Student: The target is a bacterial four helix bundle protein.

Its sequence: MCTLAEPSTLQKKAEIFLEKDVYPLLKNFPQSEKFSLSQEIKQSCFKLIRASVMANNLKVVKKRVEWLEEADAEKTLLLVLFGVARTQKYITQKKLL

The starting nanobody, numbered sequentially: QVQLQESGGGLEQPGGSLRLSCATSGVTGPIKVLGWYRQAPGKQRELVATFYNGDIIVYADFVEGRFTISRDNAKNTVYLQMNGLRPEDTAVYYCHAIIYNRATGRYRKYWGQGTQVTVSS

Folding the sequences together gives this model.
Amino acid sequence: MCTLAEPSTLQKKAEIFLEKDVYPLLKNFPQSEKFSLSQEIKQSCFKLIRASVMANNLKVVKKRVEWLEEADAEKTLLLVLFGVARTQKYITQKKLL
Amino acid sequence: QVQLQESGGGLEQPGGSLRLSCATSGVTGPIKVLGWYRQAPGKQRELVATFYNGDIIVYADFVEGRFTISRDNAKNTVYLQMNGLRPEDTAVYYCHAIIYNRATGRYRKYWGQGTQVTVSS
């Protein structure tokens, strides 16, 4: 992992993560999770991307910090959600972020 | 204003036990995550145990059944019972929460100040 990401770098990394890691992992989740764990993971990824876009496009430092704080919360939530998925044995990967 | 206050840290011998407490206050929205992280000197902060979405619990692999997270909703307090302590458990333990902010419609992350746990022979 590089240093603390600039907003444009964070956006690109989040988009790649969704495409290259999240969607392939969700293929292994049971249909019963479609509107629960799988949905929560996708929604958190979408919110992470949205927060990155907002932080990248806003010029006022205070507003950019607020969006970066949201991005940090969504990243942390994603790590917890992957912990739930590992407990349920849907995935075996220990490090995704 | 959300506040997380830890207590219960201290010095213990290997194989000993400690119980950490975290009192929460000022919470006005739903709590998505509430639990414990730790940070050893020279290492990154890492998840120990947490509640997710009320009743779902996640433990880090290194816990190996030695720690138990619990809570008392009437006291707005989450606990970490730490048994079978090892020198590698030495760290600052942080209470951690992700809480929905109804005014902004967004989740925010909160940390306590931390409580030191030291395990030495």

Tutor: All structures and binding outcomes here are computed, and none has been checked by experiment.

Student: What's the predicted binding outcome of Y52->W with V58->I in the binder's CDR2?

Tutor: A large reduction, with no reliable pose. In the starting design, Y52 rests on the target's hydrophobic L77, V80, L81 and V84, while V58 meets its G83 and V84. Both replacements are bigger and may crowd this patch, but their effects can't be separated.

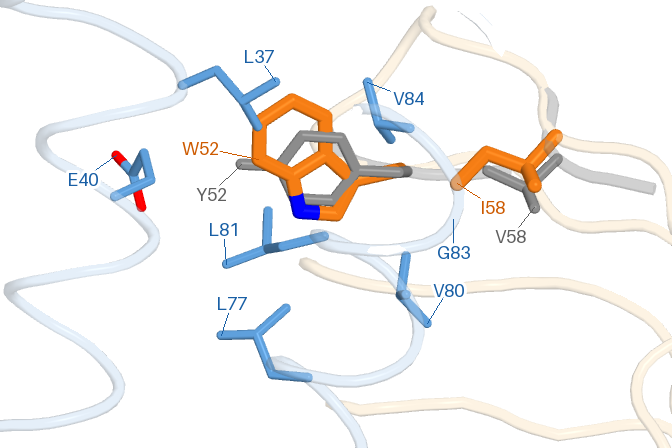
Y52->W and V58->I near target L77, V80, L81 and V84, with old side chains gray, new ones orange and target residues blue. Dashes in these pictures mark polar contacts in a single prediction; the description keeps to bonds found in a majority of the models.

Student: Should I prioritize Y52->N with H96->T when choosing binders to make?

Tutor: No, predicted binding falls sharply and the pose becomes uncertain. H96, in CDR3, only grazes the target's T76. Putting polar asparagine at 52 against a hydrophobic patch looks the costlier mutation, though this trial doesn't isolate it.

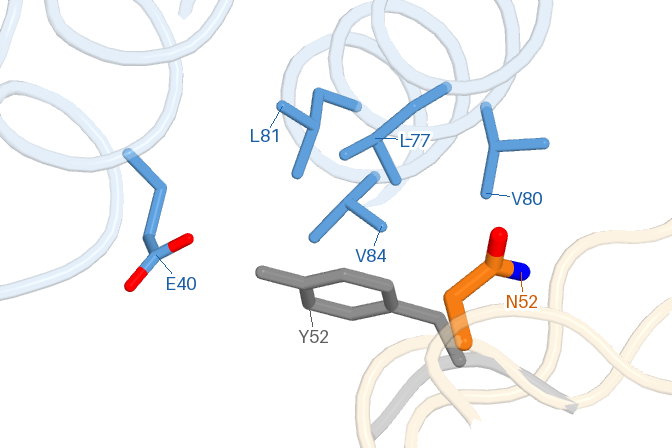
Y52->N overlaid on the earlier pose, near target L77, V80, L81 and V84.

Student: What's the verdict on V33->L in CDR1?

Tutor: Favourable: predicted binding improves. Valine touches the target's V80, and the longer leucine reaches L77 too. That extra hydrophobic packing seems to outweigh losses elsewhere: binder K32's salt bridge to target E40, Y52's contact with V80 and I56's with V84. This becomes the best design so far.

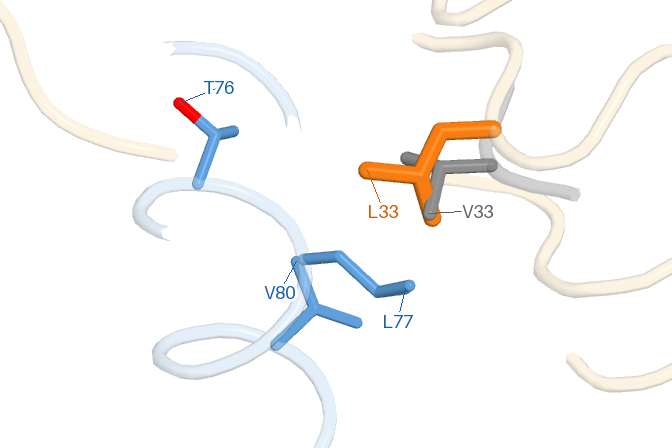
V33->L beside target T76, L77 and V80.

Student: Is the variant with Y107->W and K109->L, both in CDR3, worse than the best design so far?

Tutor: Yes, it is predicted to be worse. K109 makes a salt bridge to the target's D72 and a hydrogen bond to its T76; leucine keeps only packing against T76. Position 107 hardly reaches the target with either ring. The lost polar bonds are the likely cause, though the mutations come together.

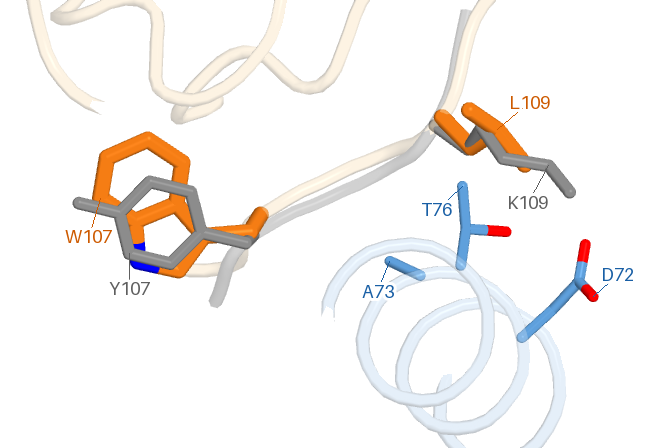
K109->L and Y107->W near target D72, A73 and T76.

Student: With R108->Y in CDR3, would you expect a stronger or weaker binder?

Tutor: Much weaker, with no dependable pose predicted. R108 lies against the target's E69 and forms a salt bridge with it. Tyrosine has no positive charge to offer, which probably matters along this acidic stretch of helix.

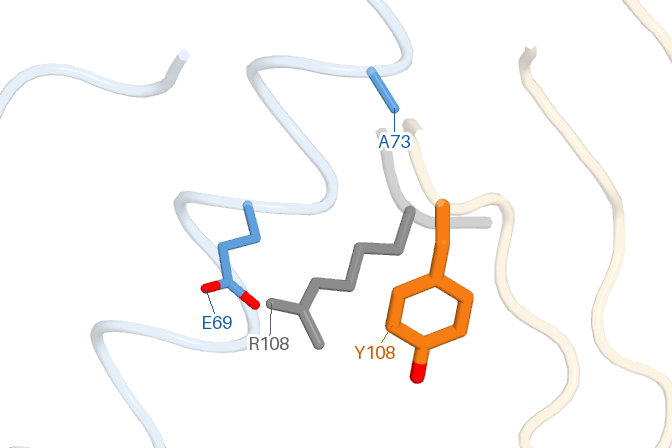
R108->Y near target E69 and A73.

Student: True or false: T50->W in CDR2 with I98->S in CDR3 would boost predicted affinity.

Tutor: False; it drops steeply, and no convincing pose emerges. T50 sits against the target's V80, and I98 against its A73 and T76. Tryptophan may overfill one site while serine strips packing from the other; either could be responsible.

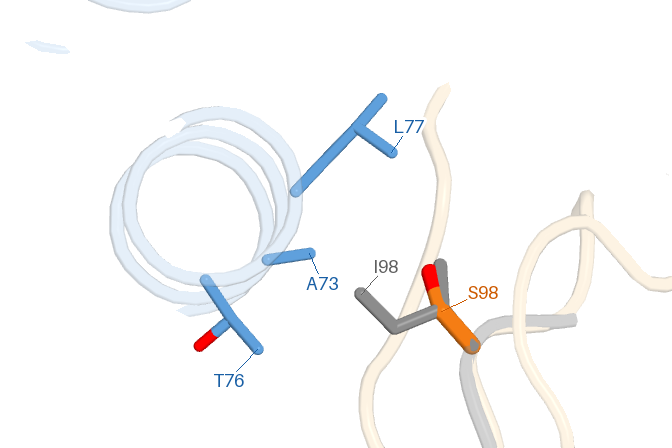
I98->S overlaid on the earlier pose, near target A73, T76 and L77.

Student: What's the predicted outcome of T50->F alone?

Tutor: A large reduction, again without a trustworthy pose. Phenylalanine would suit the target's V80 chemically, so I suspect the ring simply doesn't fit where the compact threonine does.

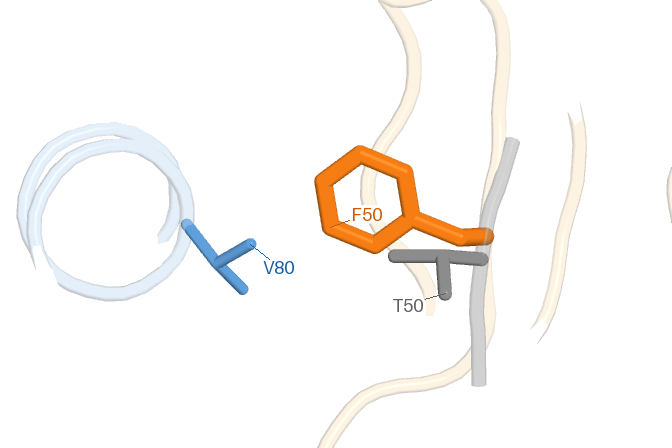
T50->F beside target V80.

Student: Should I prioritize L33->I?

Tutor: No, predicted binding falls. Isoleucine still meets the target's L77 and V80, but other contacts rearrange. Binder Y52 trades L77 for V80 and V58 gains packing, while R106 and R108 lose their salt bridges to target E70 and E69. Branching next to the backbone, as in valine, may seat the binder less well, so leucine stays.

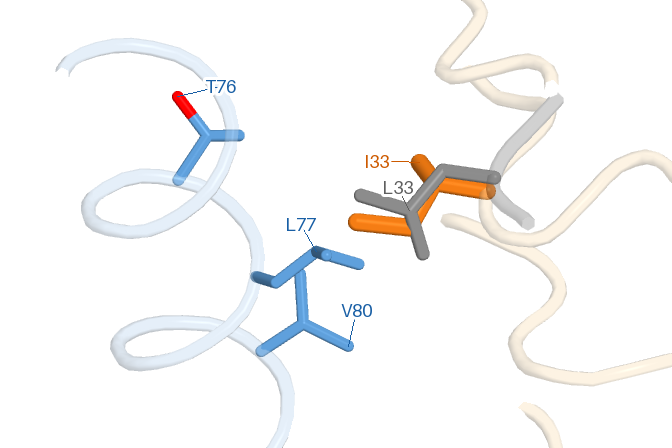
L33->I beside target T76, L77 and V80.

Student: What's the verdict on Y100->T with Y107->R in CDR3?

Tutor: Favourable, with stronger predicted binding. Y107 only brushes the target's E70 and A73, whereas arginine lies along its K47, E74 and L77 and makes a salt bridge with E74. Binder K32 regains its bridge to E40, I98 reaches L77, and the G105 backbone hydrogen-bonds to K47, although R106 loses a bridge to E66.

Position 100 has no lasting target contact before or after, so arginine is the likelier contributor, but it isn't tested alone. Both mutations join the best design so far.

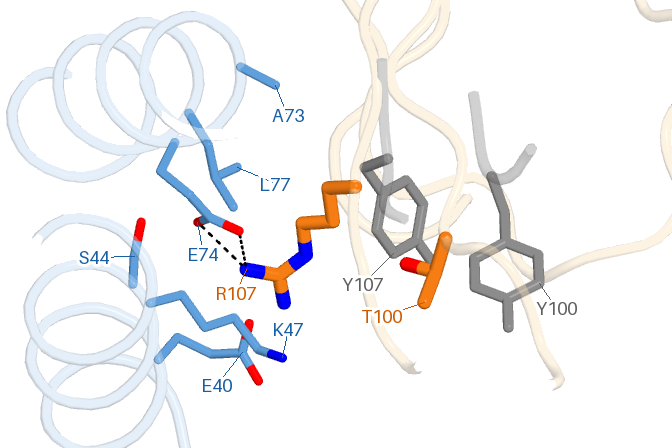
Y107->R and Y100->T, with target K47, E74 and L77.

Student: Is the I98->W variant worse than that design?

Tutor: Yes, far worse in the prediction, with no settled pose. I98 fits against the target's A73, T76 and L77. That close against a helix, there is probably too little room for tryptophan's double ring.

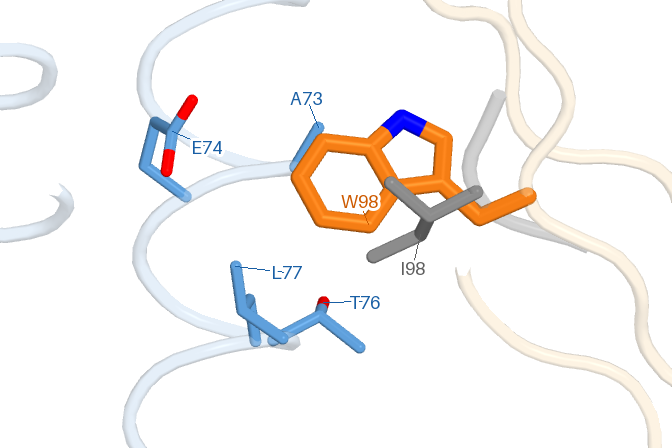
I98->W near target A73, T76 and L77.

Student: With Y52->N on its own, would you expect a stronger or weaker binder?

Tutor: Much weaker, and the modelled pose is unreliable. Y52 now hydrogen-bonds to the target's E40 and packs against its L77 and L81. Asparagine is presumably too short and polar to cover those leucines. Here it does the damage without H96->T.

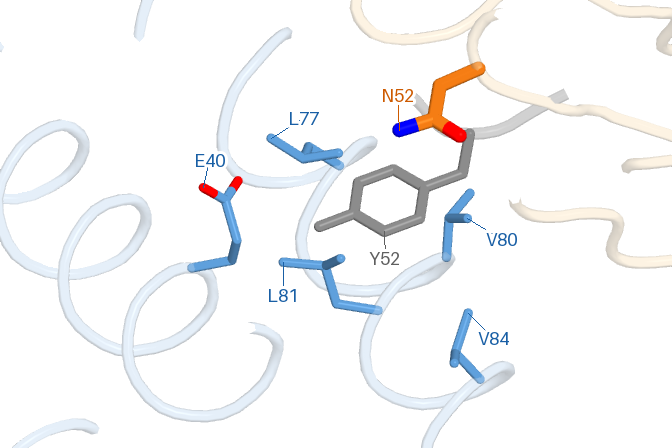
Y52->N overlaid on the earlier pose, near target E40, L77 and L81.

Student: True or false: R106->N in CDR3 would boost predicted affinity.

Tutor: False; it stays about level. Asparagine keeps arginine's packing against the target's W67 and E70 but gives up the salt bridge to E70. A new backbone hydrogen bond from binder R107 to E70 may compensate. The charge seems dispensable here, though R106 stays in the design.

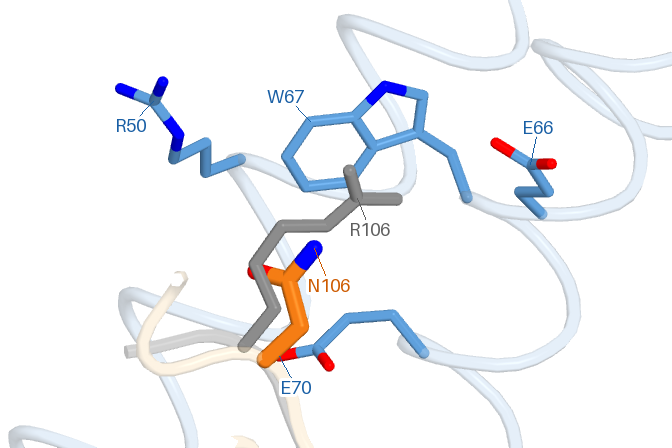
R106->N near target E66, W67 and E70.

Student: What's the predicted outcome of T50->E?

Tutor: A large reduction, leaving no credible pose. Threonine's neighbour is the target's nonpolar V80. Glutamate is longer and charged, and burying it there without a partner would probably be costly.

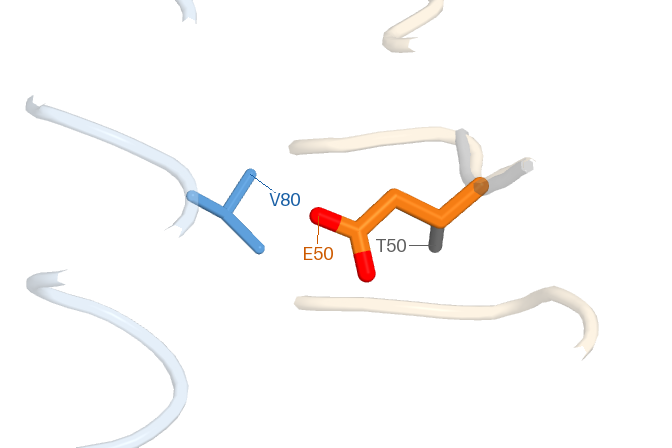
T50->E overlaid on the earlier pose, beside target V80.

Student: Should I prioritize T50->S?

Tutor: No, predicted binding falls sharply here too, with no firm pose. Serine keeps the hydroxyl and lacks only threonine's methyl group, which may be what packs against the target's V80. With larger residues also faring badly, the site seems to need a close match in size and shape.

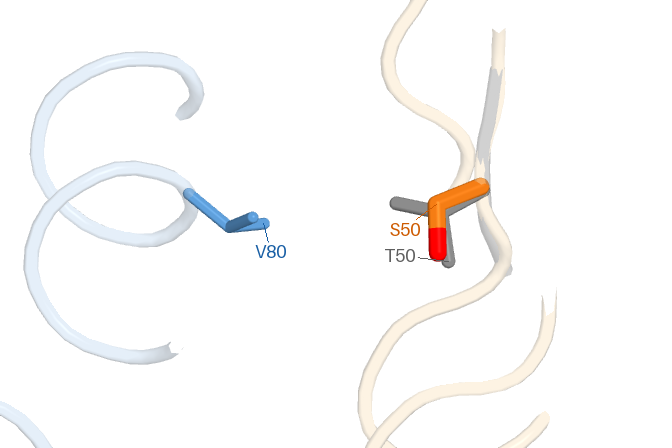
T50->S overlaid on the earlier pose, beside target V80.

Student: What's the verdict on Y52->S?

Tutor: Unfavourable, with much weaker predicted binding. Tyrosine's contacts with the target's E40, L77 and L81 vanish, and serine finds no stable replacement. The binder shifts position, and its R107 stops packing against target E74. That suggests residue 52 helps hold the whole interface in place.

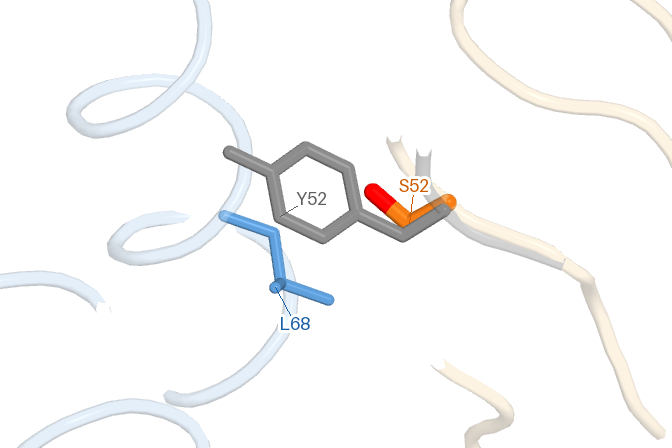
Y52->S, with the earlier binder overlaid on the variant's pose and target L68 drawn.

Student: Is the Y52->H variant worse than the best design so far?

Tutor: Yes, it is predicted to be far worse, with no well-defined pose. Histidine keeps a ring, but a smaller, more polar one, which probably makes a poor partner for the target's L77 and L81.

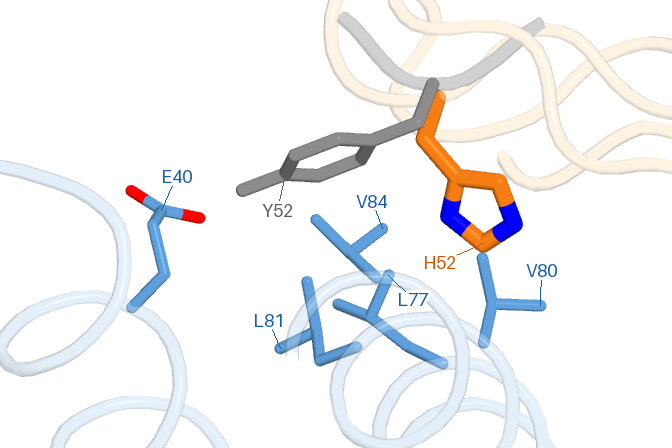
Y52->H overlaid on the earlier pose, near target E40, L77 and L81.

Student: With Y52->L, would you expect a stronger or weaker binder?

Tutor: Stronger, by prediction. Leucine keeps the packing against the target's L81 while giving up L77 and the hydrogen bond to E40, which the binder's neighbouring N53 now supplies. The contacts alone don't explain the gain, but the series suggests that 52 needs a well-fitting hydrophobic group more than a ring or a hydroxyl. This is now the best design so far.

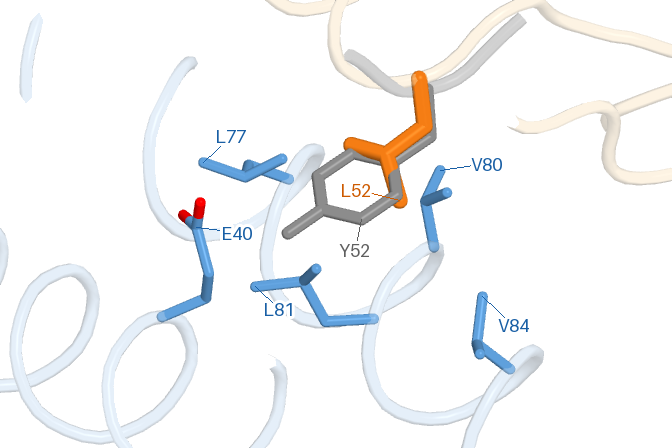
Y52->L near target E40, L77 and L81.

Student: True or false: L33->R would boost predicted affinity.

Tutor: False; it falls a long way, and the pose is no longer dependable. L33 nestles against the target's L77 and V80. Arginine would push a long, charged side chain into that hydrophobic patch, so positive charge apparently pays only where it meets the target's acids.

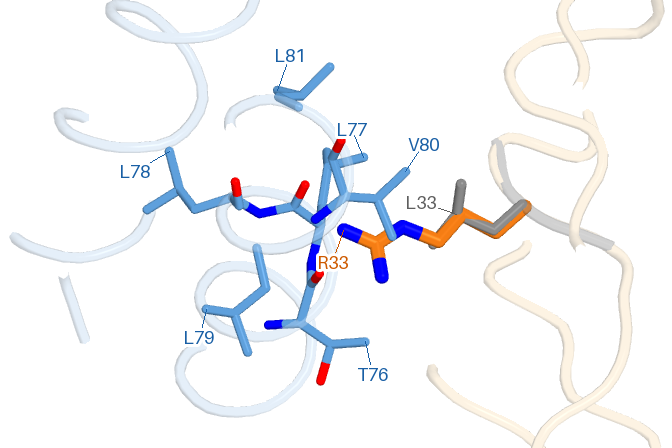
L33->R overlaid on the earlier pose, near target L77, V80 and L81.

Student: What's the predicted outcome of I98->L?

Tutor: No meaningful shift. Leucine keeps contact with the target's A73 and L77 but loses T76, and binder R108 loses its salt bridge to E69. A similar-sized aliphatic residue seems acceptable, and that bridge evidently can lapse while arginine remains. I98 stays.

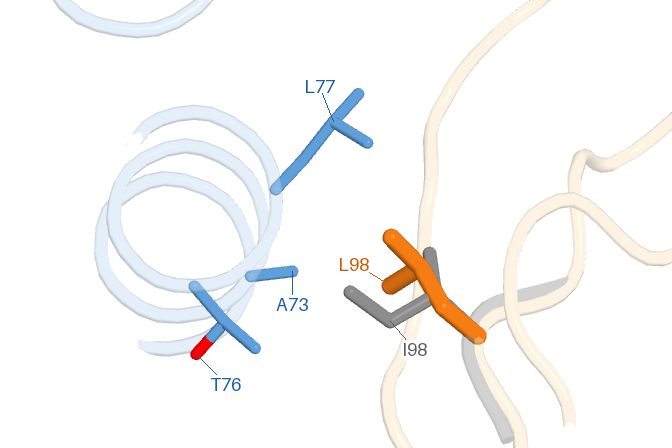
I98->L near target A73, T76 and L77.

Student: Which design comes out best overall?

Tutor: The one carrying V33->L, Y52->L, Y100->T and Y107->R. It is predicted to bind far better than the start, with a confidently modelled interface.

Its sequence: QVQLQESGGGLEQPGGSLRLSCATSGVTGPIKLLGWYRQAPGKQRELVATFLNGDIIVYADFVEGRFTISRDNAKNTVYLQMNGLRPEDTAVYYCHAIITNRATGRRRKYWGQGTQVTVSS

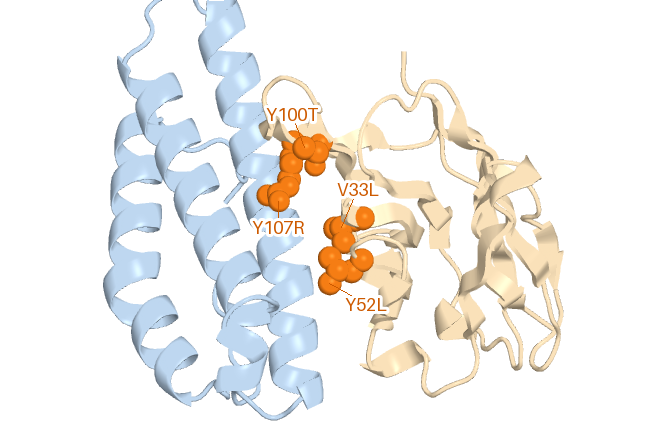
The final complex, with the target pale blue, the binder pale orange and side chains that differ from the start as orange spheres.

Student: So what does this target want from a binder?

Tutor: The predictions favor medium-sized aliphatic side chains on its hydrophobic helix face: binder L33 against L77 and V80, L52 against L81, and isoleucine or leucine at 98 against A73 and L77. They also favor keeping threonine at 50, where every replacement tried fares badly.

Beside that patch, they favor positive charges facing the target's acids: binder R107 at E74, R108 at E69 and K109 at D72, although 107 and 109 are only ever changed alongside another residue. Binder K32 and N53 engage target E40, and position 106, against W67 and E70, accepts arginine or asparagine.

They disfavor bulky rings at 50 and 98, small or polar residues at 52, arginine or branching next to the backbone at 33, and tyrosine at 108.